Q: The target is a C2 domain-containing protein from Mesangiospermae.

Target sequence: MPQGTLQVLLISAKGLENTDCIKGMDPYVVLICRSQEQRSSVASGQGSEPKWNENFIFTITEGVTELILKIMDKDPIAHDFVGEATVPLKPLFLGGNIPPTAYRVVKEEKYKGEIKVALTFTPAQGGRSR

Starting minibinder: QEGYFSEAAMKEFHAELMQNKAEFERLKKLKGAKAKKAARRAKNKYLNHYAQYDYVLKLYERQQQ

Folding the sequences together gives this model.
């Protein structure tokens, strides 16, 4: 039974750990909602302070409580894992909208920067905007 | 449409935040490598909930003007 639609505005990140010893990072985000996965564009050359301003739409089904934002650094040889943010969704279901908020990016429970997103939840029933 | 929080929803959000804070504070006082790791995990969880709460509270207060 679908519960509704999650819209994620992926805004930016800052303070990201620099995992490359040459130039800055080329970060992108893999957004994971249960079994659904989407990727942002690569913020080429933007290093530890990337900006995306991209929208993503997910179908929210029963039992979804978290959005995972996995930050990767595009590398010619192999993409490096920078860290991830776990975004709570239960407050969103209470109010339908979480304004732009910065979440901690962590790797092995250690702080690796922050990532900013805004969230909107539209229940599956009732009036839909067009 | 407005994703505005009701007073009841704000109280529920705040209660959850305080439970996360209390768990972090409890774990912070324990000793040992496993306890320190658990405290860091609890800290990160609390801080992400707090970040949401801080922004949502500001929006809620504007609606009450």
């Amino acid at each position: 039974m679908p519960q509704g639609t999650l819209q994620v505005l992926l805004i930016s990140a800052k303070g990201l750990e620099n995992t490359d010893c040459i130039k800055g990072m080329d970060p992108y985000v893999v957004l994971i909602c249960r079994s659904q996965e989407q990727r942002s564009s690569v913020a080429s050359g933007q290093g530890s302070e990337p900006k995306w301003n991209e929208n993503f739409i997910f179908t929210i089904t029963e039992g979804v409580t978290e959005l995972i934002l996995k930050i990767m650094d595009k590398d010619p040889i192999a993409h490096d894992f920078v860290g991830e943010a776990t975004v709570p969704l239960k407050p969103l279901f209470l109010g339908g909208n979480i304004p732009p908020t910065a979440y901690r990016v962590v790797k092995e429970e250690k702080y690796k920067g922050e990532i900013k997103v805004a969230l909107t939840f539209t229940p599956a029933q009732g009036g839909r905007s067009r | 449409q407005e994703g505005y929080f009701s007073e009841a929803a704000m109280k529920e959000f705040h209660a959850e935040l305080m439970q996360n804070k209390a768990e972090f504070e409890r774990l912070k006082k324990l000793k040992g490598a496993k306890a320190k790791k658990a405290a860091r995990r609890a800290k990160n969880k609390y801080l992400n909930h707090y970040a949401q709460y801080d922004y949502v509270l500001k929006l809620y207060e504007r609606q009450q003007q």

A: All structures and binding outcomes here are computational estimates, not measurements.

Q: What does G3→H/Q52→F/Y55→S do to the binder?

A: It is predicted to bind worse, so the start remains the reference. Originally, binder Q52 hydrogen-bonds to target Y103 and the P88 backbone, while Y55 rests against target P99. The variant cannot be placed reliably; losing those contacts may contribute.

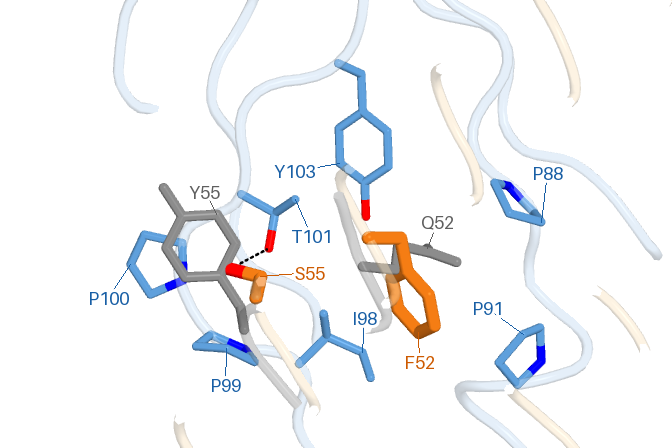
Q52→F/Y55→S near target P88, P99 and Y103, with old side chains gray, new ones orange and target residues blue. Throughout, dashed lines are the polar contacts of just the one model drawn; the description keeps to bonds found in a majority of the models.

Q: And G3→T?

A: The prediction is about the same, and the reference stays. Like glycine, threonine in this loop only grazes target G95 and N97.

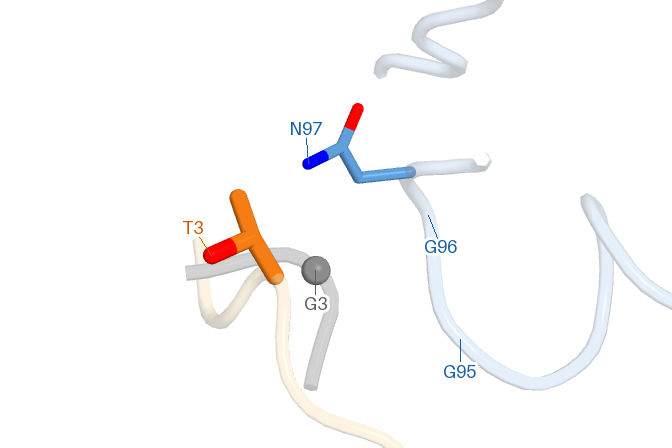
G3→T beside target G95, G96 and N97.

Q: How does F13→Y/L47→Y/N48→D fare?

A: The calculation strongly disfavors it, giving no dependable pose. In the reference, F13 touches target P91, L47 touches target R104, and N48 hydrogen-bonds to the target backbone at T86 and R104. Aspartate lacks asparagine's hydrogen-bond donor, one possible cause.

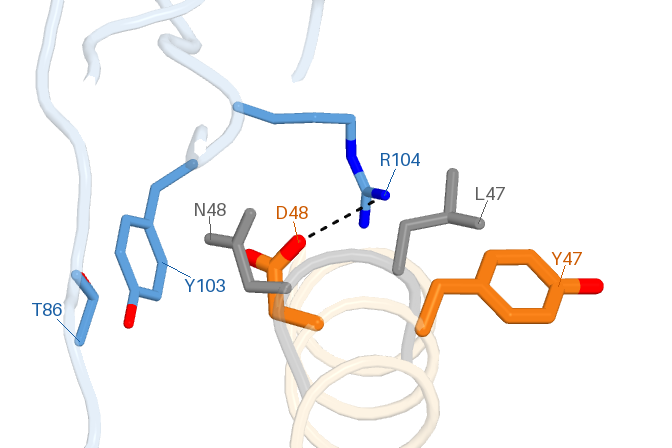
L47→Y/N48→D with target T86, Y103 and R104.

Q: What about F13→I?

A: It is predicted to bind far better and becomes the reference. This first-helix position now contacts target L94 as well as P91, suggesting that a compact, branched hydrophobe fits that helical patch better than a ring. The backbone of binder Q1 also gains a hydrogen bond to target N97.

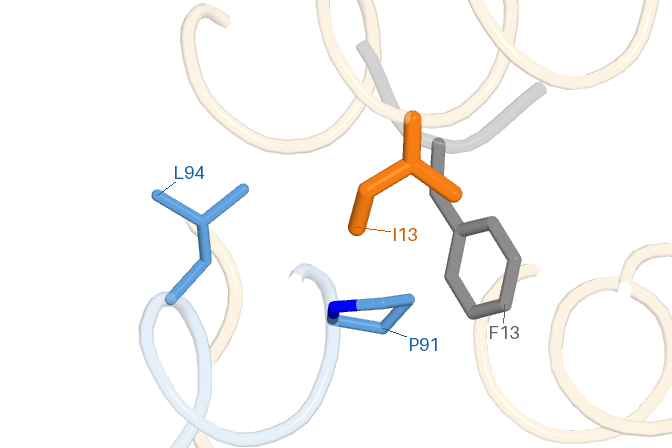
F13→I with target P91 and L94.

Q: What happens with F5→Q/E12→M/I13→N?

A: Predicted binding is worse. Binder positions 5 and 13 lose contact with target L94, and position 12 loses its salt bridge to target K90. The pose shifts, forming other salt bridges but breaking binder R41's with target E109. Polar amides probably cover the nonpolar patch less well.

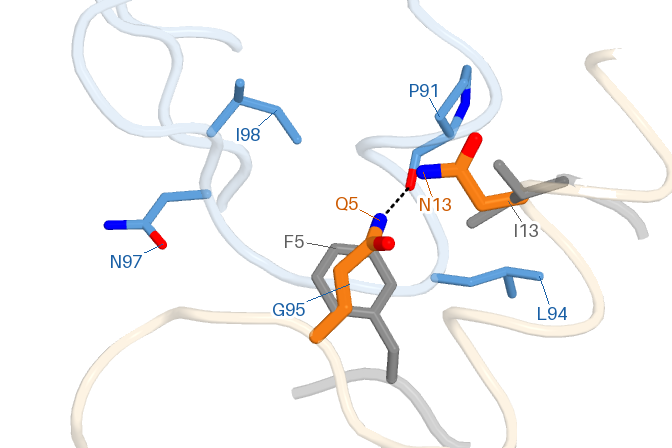
F5→Q/I13→N near target P91, L94 and G95.

Q: And R41→Q/L47→I/N48→E, on the second helix?

A: This trial is heavily disfavored by the calculation, and its pose is uncertain. Glutamine cannot keep R41's salt bridge to target E109, and glutamate cannot donate hydrogen bonds to the target backbone as N48 can. Either might matter.

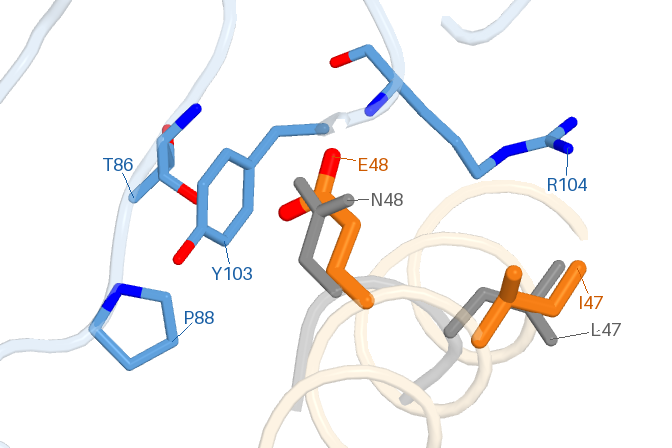
L47→I/N48→E overlaid on the reference pose, near target T86, Y103 and R104.

Q: What does R41→N/N48→E/Q52→Y give?

A: Far worse predicted binding, again with no reliable placement. It alters the same salt bridge and backbone contacts, plus binder Q52's hydrogen bonds, so the causes cannot be separated.

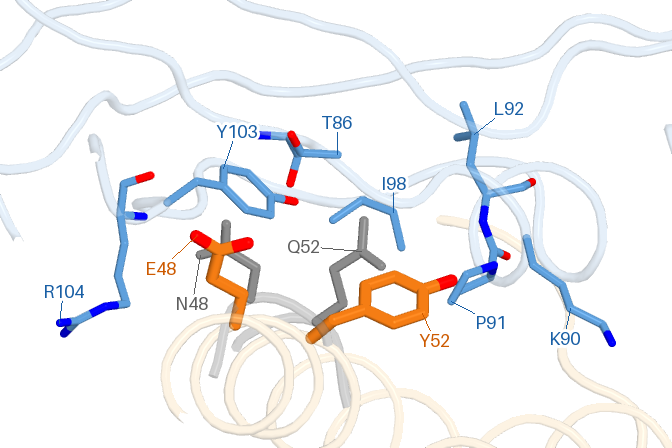
N48→E/Q52→Y overlaid on the reference pose, near target T86, I98 and Y103.

Q: How about Y4→F?

A: The calculation is essentially indifferent, and tyrosine stays. This loop residue bonds to target G95 backbone to backbone, which needs no side-chain hydroxyl.

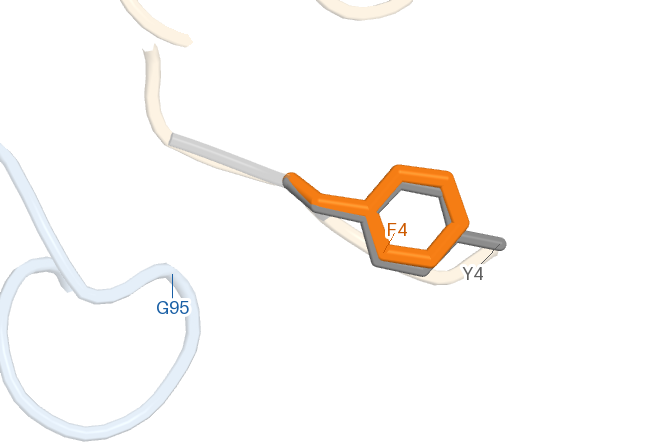
Y4→F beside target G95.

Q: And Q52→P?

A: The calculation favors it, making it the reference. Proline gives up glutamine's hydrogen bonds and sits against target I98 and Y103. Nearby, binder A51 gains contact with target Y103, and N48 with target R104. Snugger packing may outweigh the lost bonds.

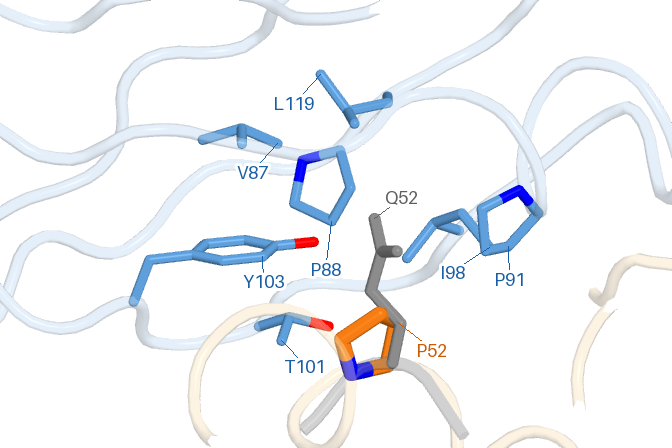
Q52→P among target P88, I98 and Y103.

Q: What does Y55→E do?

A: It is predicted to bind far worse, with no trustworthy pose. The mutation removes an aromatic ring from target P99, a contact that may matter in this version of the binder.

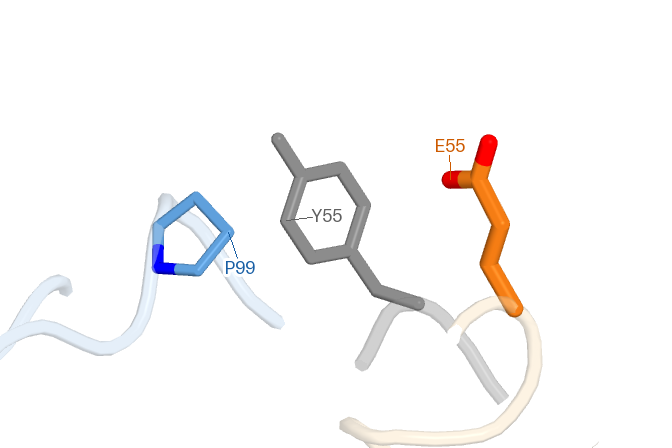
Y55→E overlaid on the reference pose, beside target P99.

Q: And L59→V?

A: That is also strongly disfavored. Neither side chain, late in the second helix, touches the target consistently, and binder E16 even gains a salt bridge to target K90. The contacts do not explain the drop.

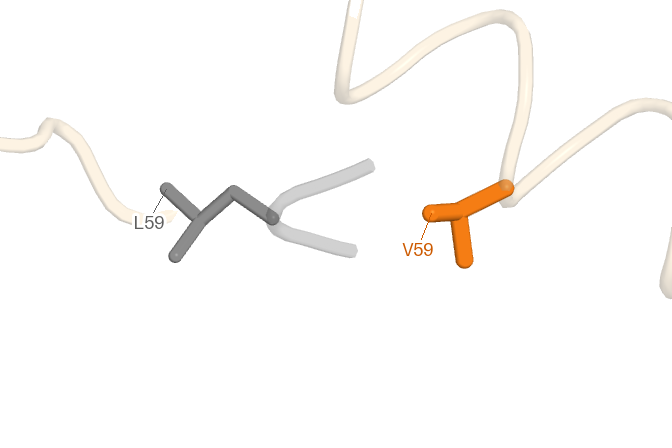
L59→V with the earlier binder overlaid on the new pose and no target residue close enough to draw.

Q: What about Y50→K/Y55→E/L59→V?

A: This combination is predicted to bind far better, and all three mutations enter the reference. Binder E55 lies against target P99 and T101, and V59 reaches P99, although N48 loses its bond to target T86. Position 50 has no lasting target contact before or after. Since the other two mutations are each disfavored alone, K50 may change how the helix settles, but no trial isolates it.

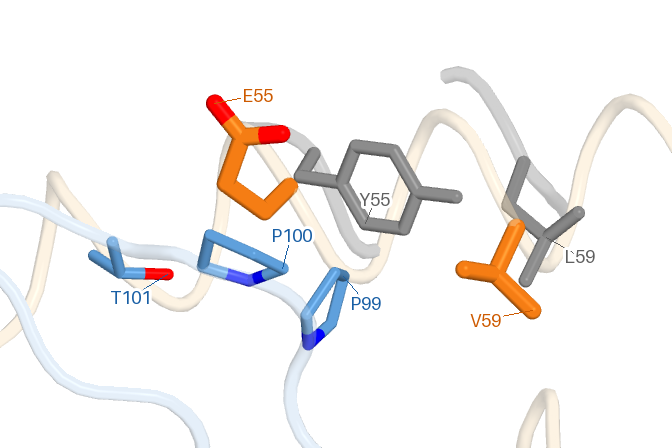
Y55→E/L59→V with target P99, P100 and T101.

Q: How does H14→L compare?

A: It comes out about level, so the reference is unchanged. Neither residue at this first-helix position steadily engages the target.

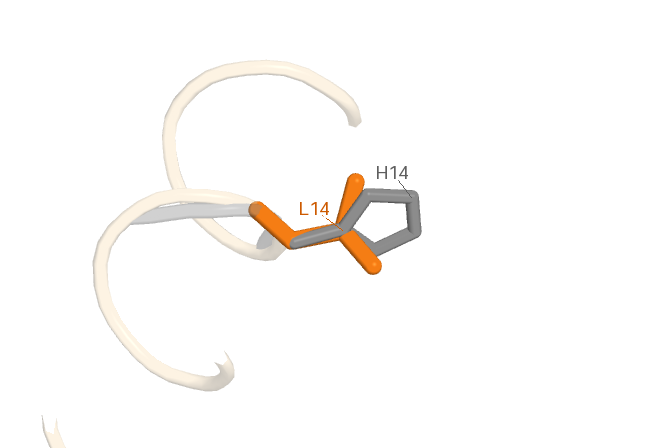
H14→L, with no target residue near enough to show.

Q: And I13→Y/L47→Y/D54→E?

A: The variant is predicted to bind worse. Binder Y13 keeps target P91 but loses L94, echoing the earlier phenylalanine. Position 47 still meets target R104, and 54 stays off the interface. Binder E12's salt bridge to target K90 and V59's contact with target P99 also disappear, so the cost may be shared.

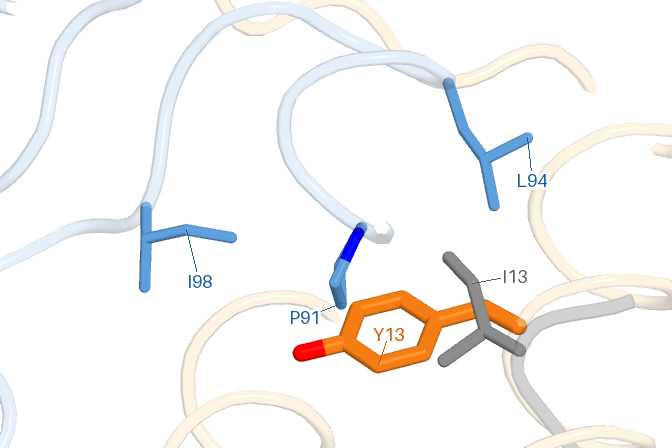
I13→Y near target P91, L94 and I98.

Q: What comes of A15→Q/N20→L/P52→M?

A: The calculation disfavors it. In the current reference, P52 touches target T101 and Y103; methionine keeps Y103 but exchanges T101 for P88, P91 and I98. Broader contact need not mean better fit, though binder positions 15 and 20, both off the interface, could also contribute.

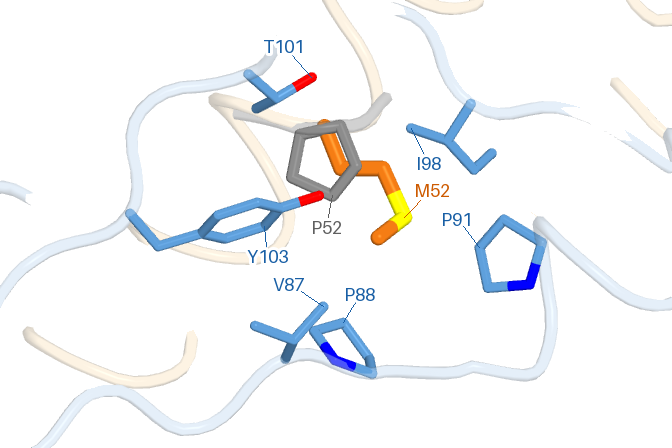
P52→M among target P88, P91, I98, T101 and Y103.

Q: And D54→E by itself?

A: Predicted binding hardly moves, and aspartate stays. Neither acid makes a stable target contact, which suggests the tyrosines account for the earlier drop with I13→Y/L47→Y/D54→E.

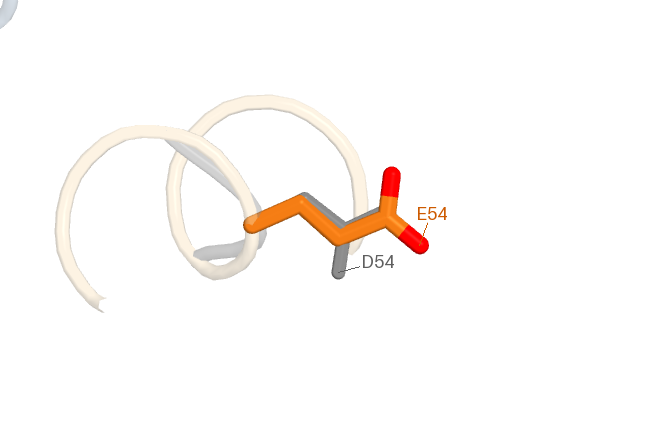
D54→E, with no target residue within drawing range.

Q: What about N44→E/N48→H/P52→L?

A: It is predicted to bind far worse. Binder E44 forms a salt bridge with target R104 but loses asparagine's bond to the target E109 backbone. H48 preserves asparagine's contacts. L52 leaves target T101 and Y103 for P88, P91 and I98, and binder E55 comes off target P99. The larger residue at 52 may unseat this end of the helix.

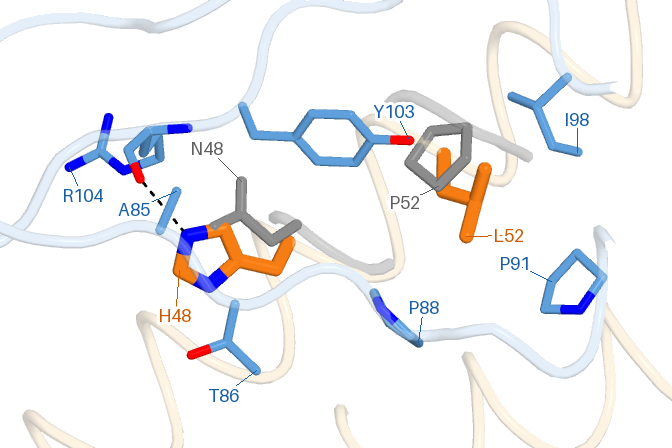
N48→H/P52→L near target P88, I98, Y103 and R104.

Q: How does Y4→N/E16→Q/P52→W fare?

A: The calculation disfavors it by a wide margin. Tryptophan reaches target P91, L92 and I98 but leaves T101. Binder position 4 trades its backbone bond with target G95 for contacts at G96 and N97. Target K90 loses both its contact with binder position 16 and its salt bridge to E12. Any of these changes could be costly.

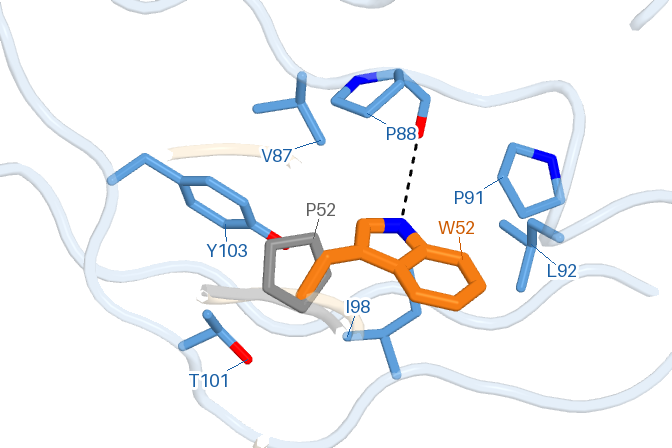
P52→W among target P88, P91, L92, I98 and Y103.

Q: And I13→D/N44→Y/L47→E?

A: Predicted binding is worse. Binder E47 gains a salt bridge to target R104, while Y44 reaches target Y111 but gives up hydrogen bonds to R104 and the E109 backbone. D13 still meets target P91 and L94, where a charge is probably unwelcome. Binder V59 also loses target P99.

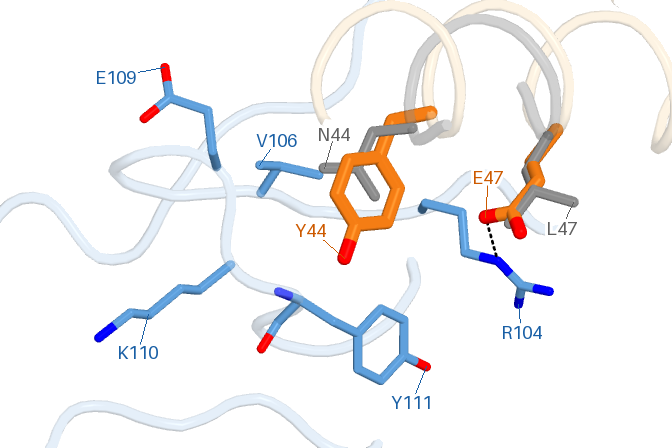
N44→Y/L47→E near target R104, V106 and Y111.

Q: Which design ranks best overall?

A: The one carrying F13→I/Y50→K/Q52→P/Y55→E/L59→V, which is predicted to bind far better than the start and has a confidently modelled interface.

Final sequence: QEGYFSEAAMKEIHAELMQNKAEFERLKKLKGAKAKKAARRAKNKYLNHKAPYDEVLKVYERQQQ

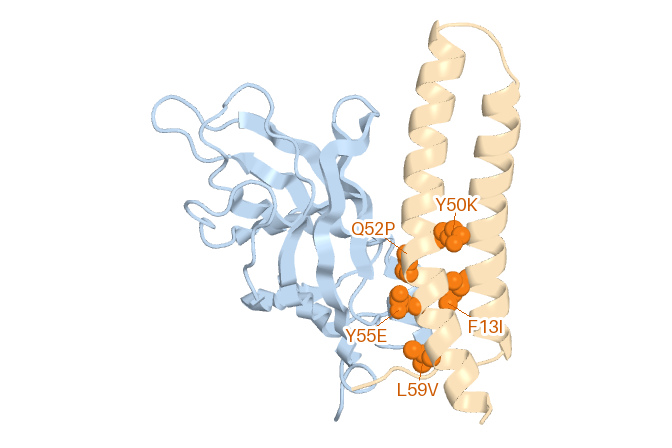
The final complex, with the target pale blue, the binder pale orange and side chains that differ from the start as orange spheres.

Q: What does this target want from a binder?

A: The predictions favor nonpolar cover for target P91 and L94, with isoleucine at binder position 13 and F5 alongside, and a compact proline at 52 against target Y103. Single mutations support both I13 and P52.

The favored interface also has binder N44 and N48 hydrogen-bonding to target R104, L47 resting against it, and salt bridges from binder E12 to target K90 and binder R41 to target E109. Binder E55 and V59 cover target P99, but are favored only as a set with K50.

The calculations argue against introducing either of those two alone, and against aromatic or polar residues at 13, bulky ones at 52, or replacing N48, though most of those side-chain warnings rest on combined mutations.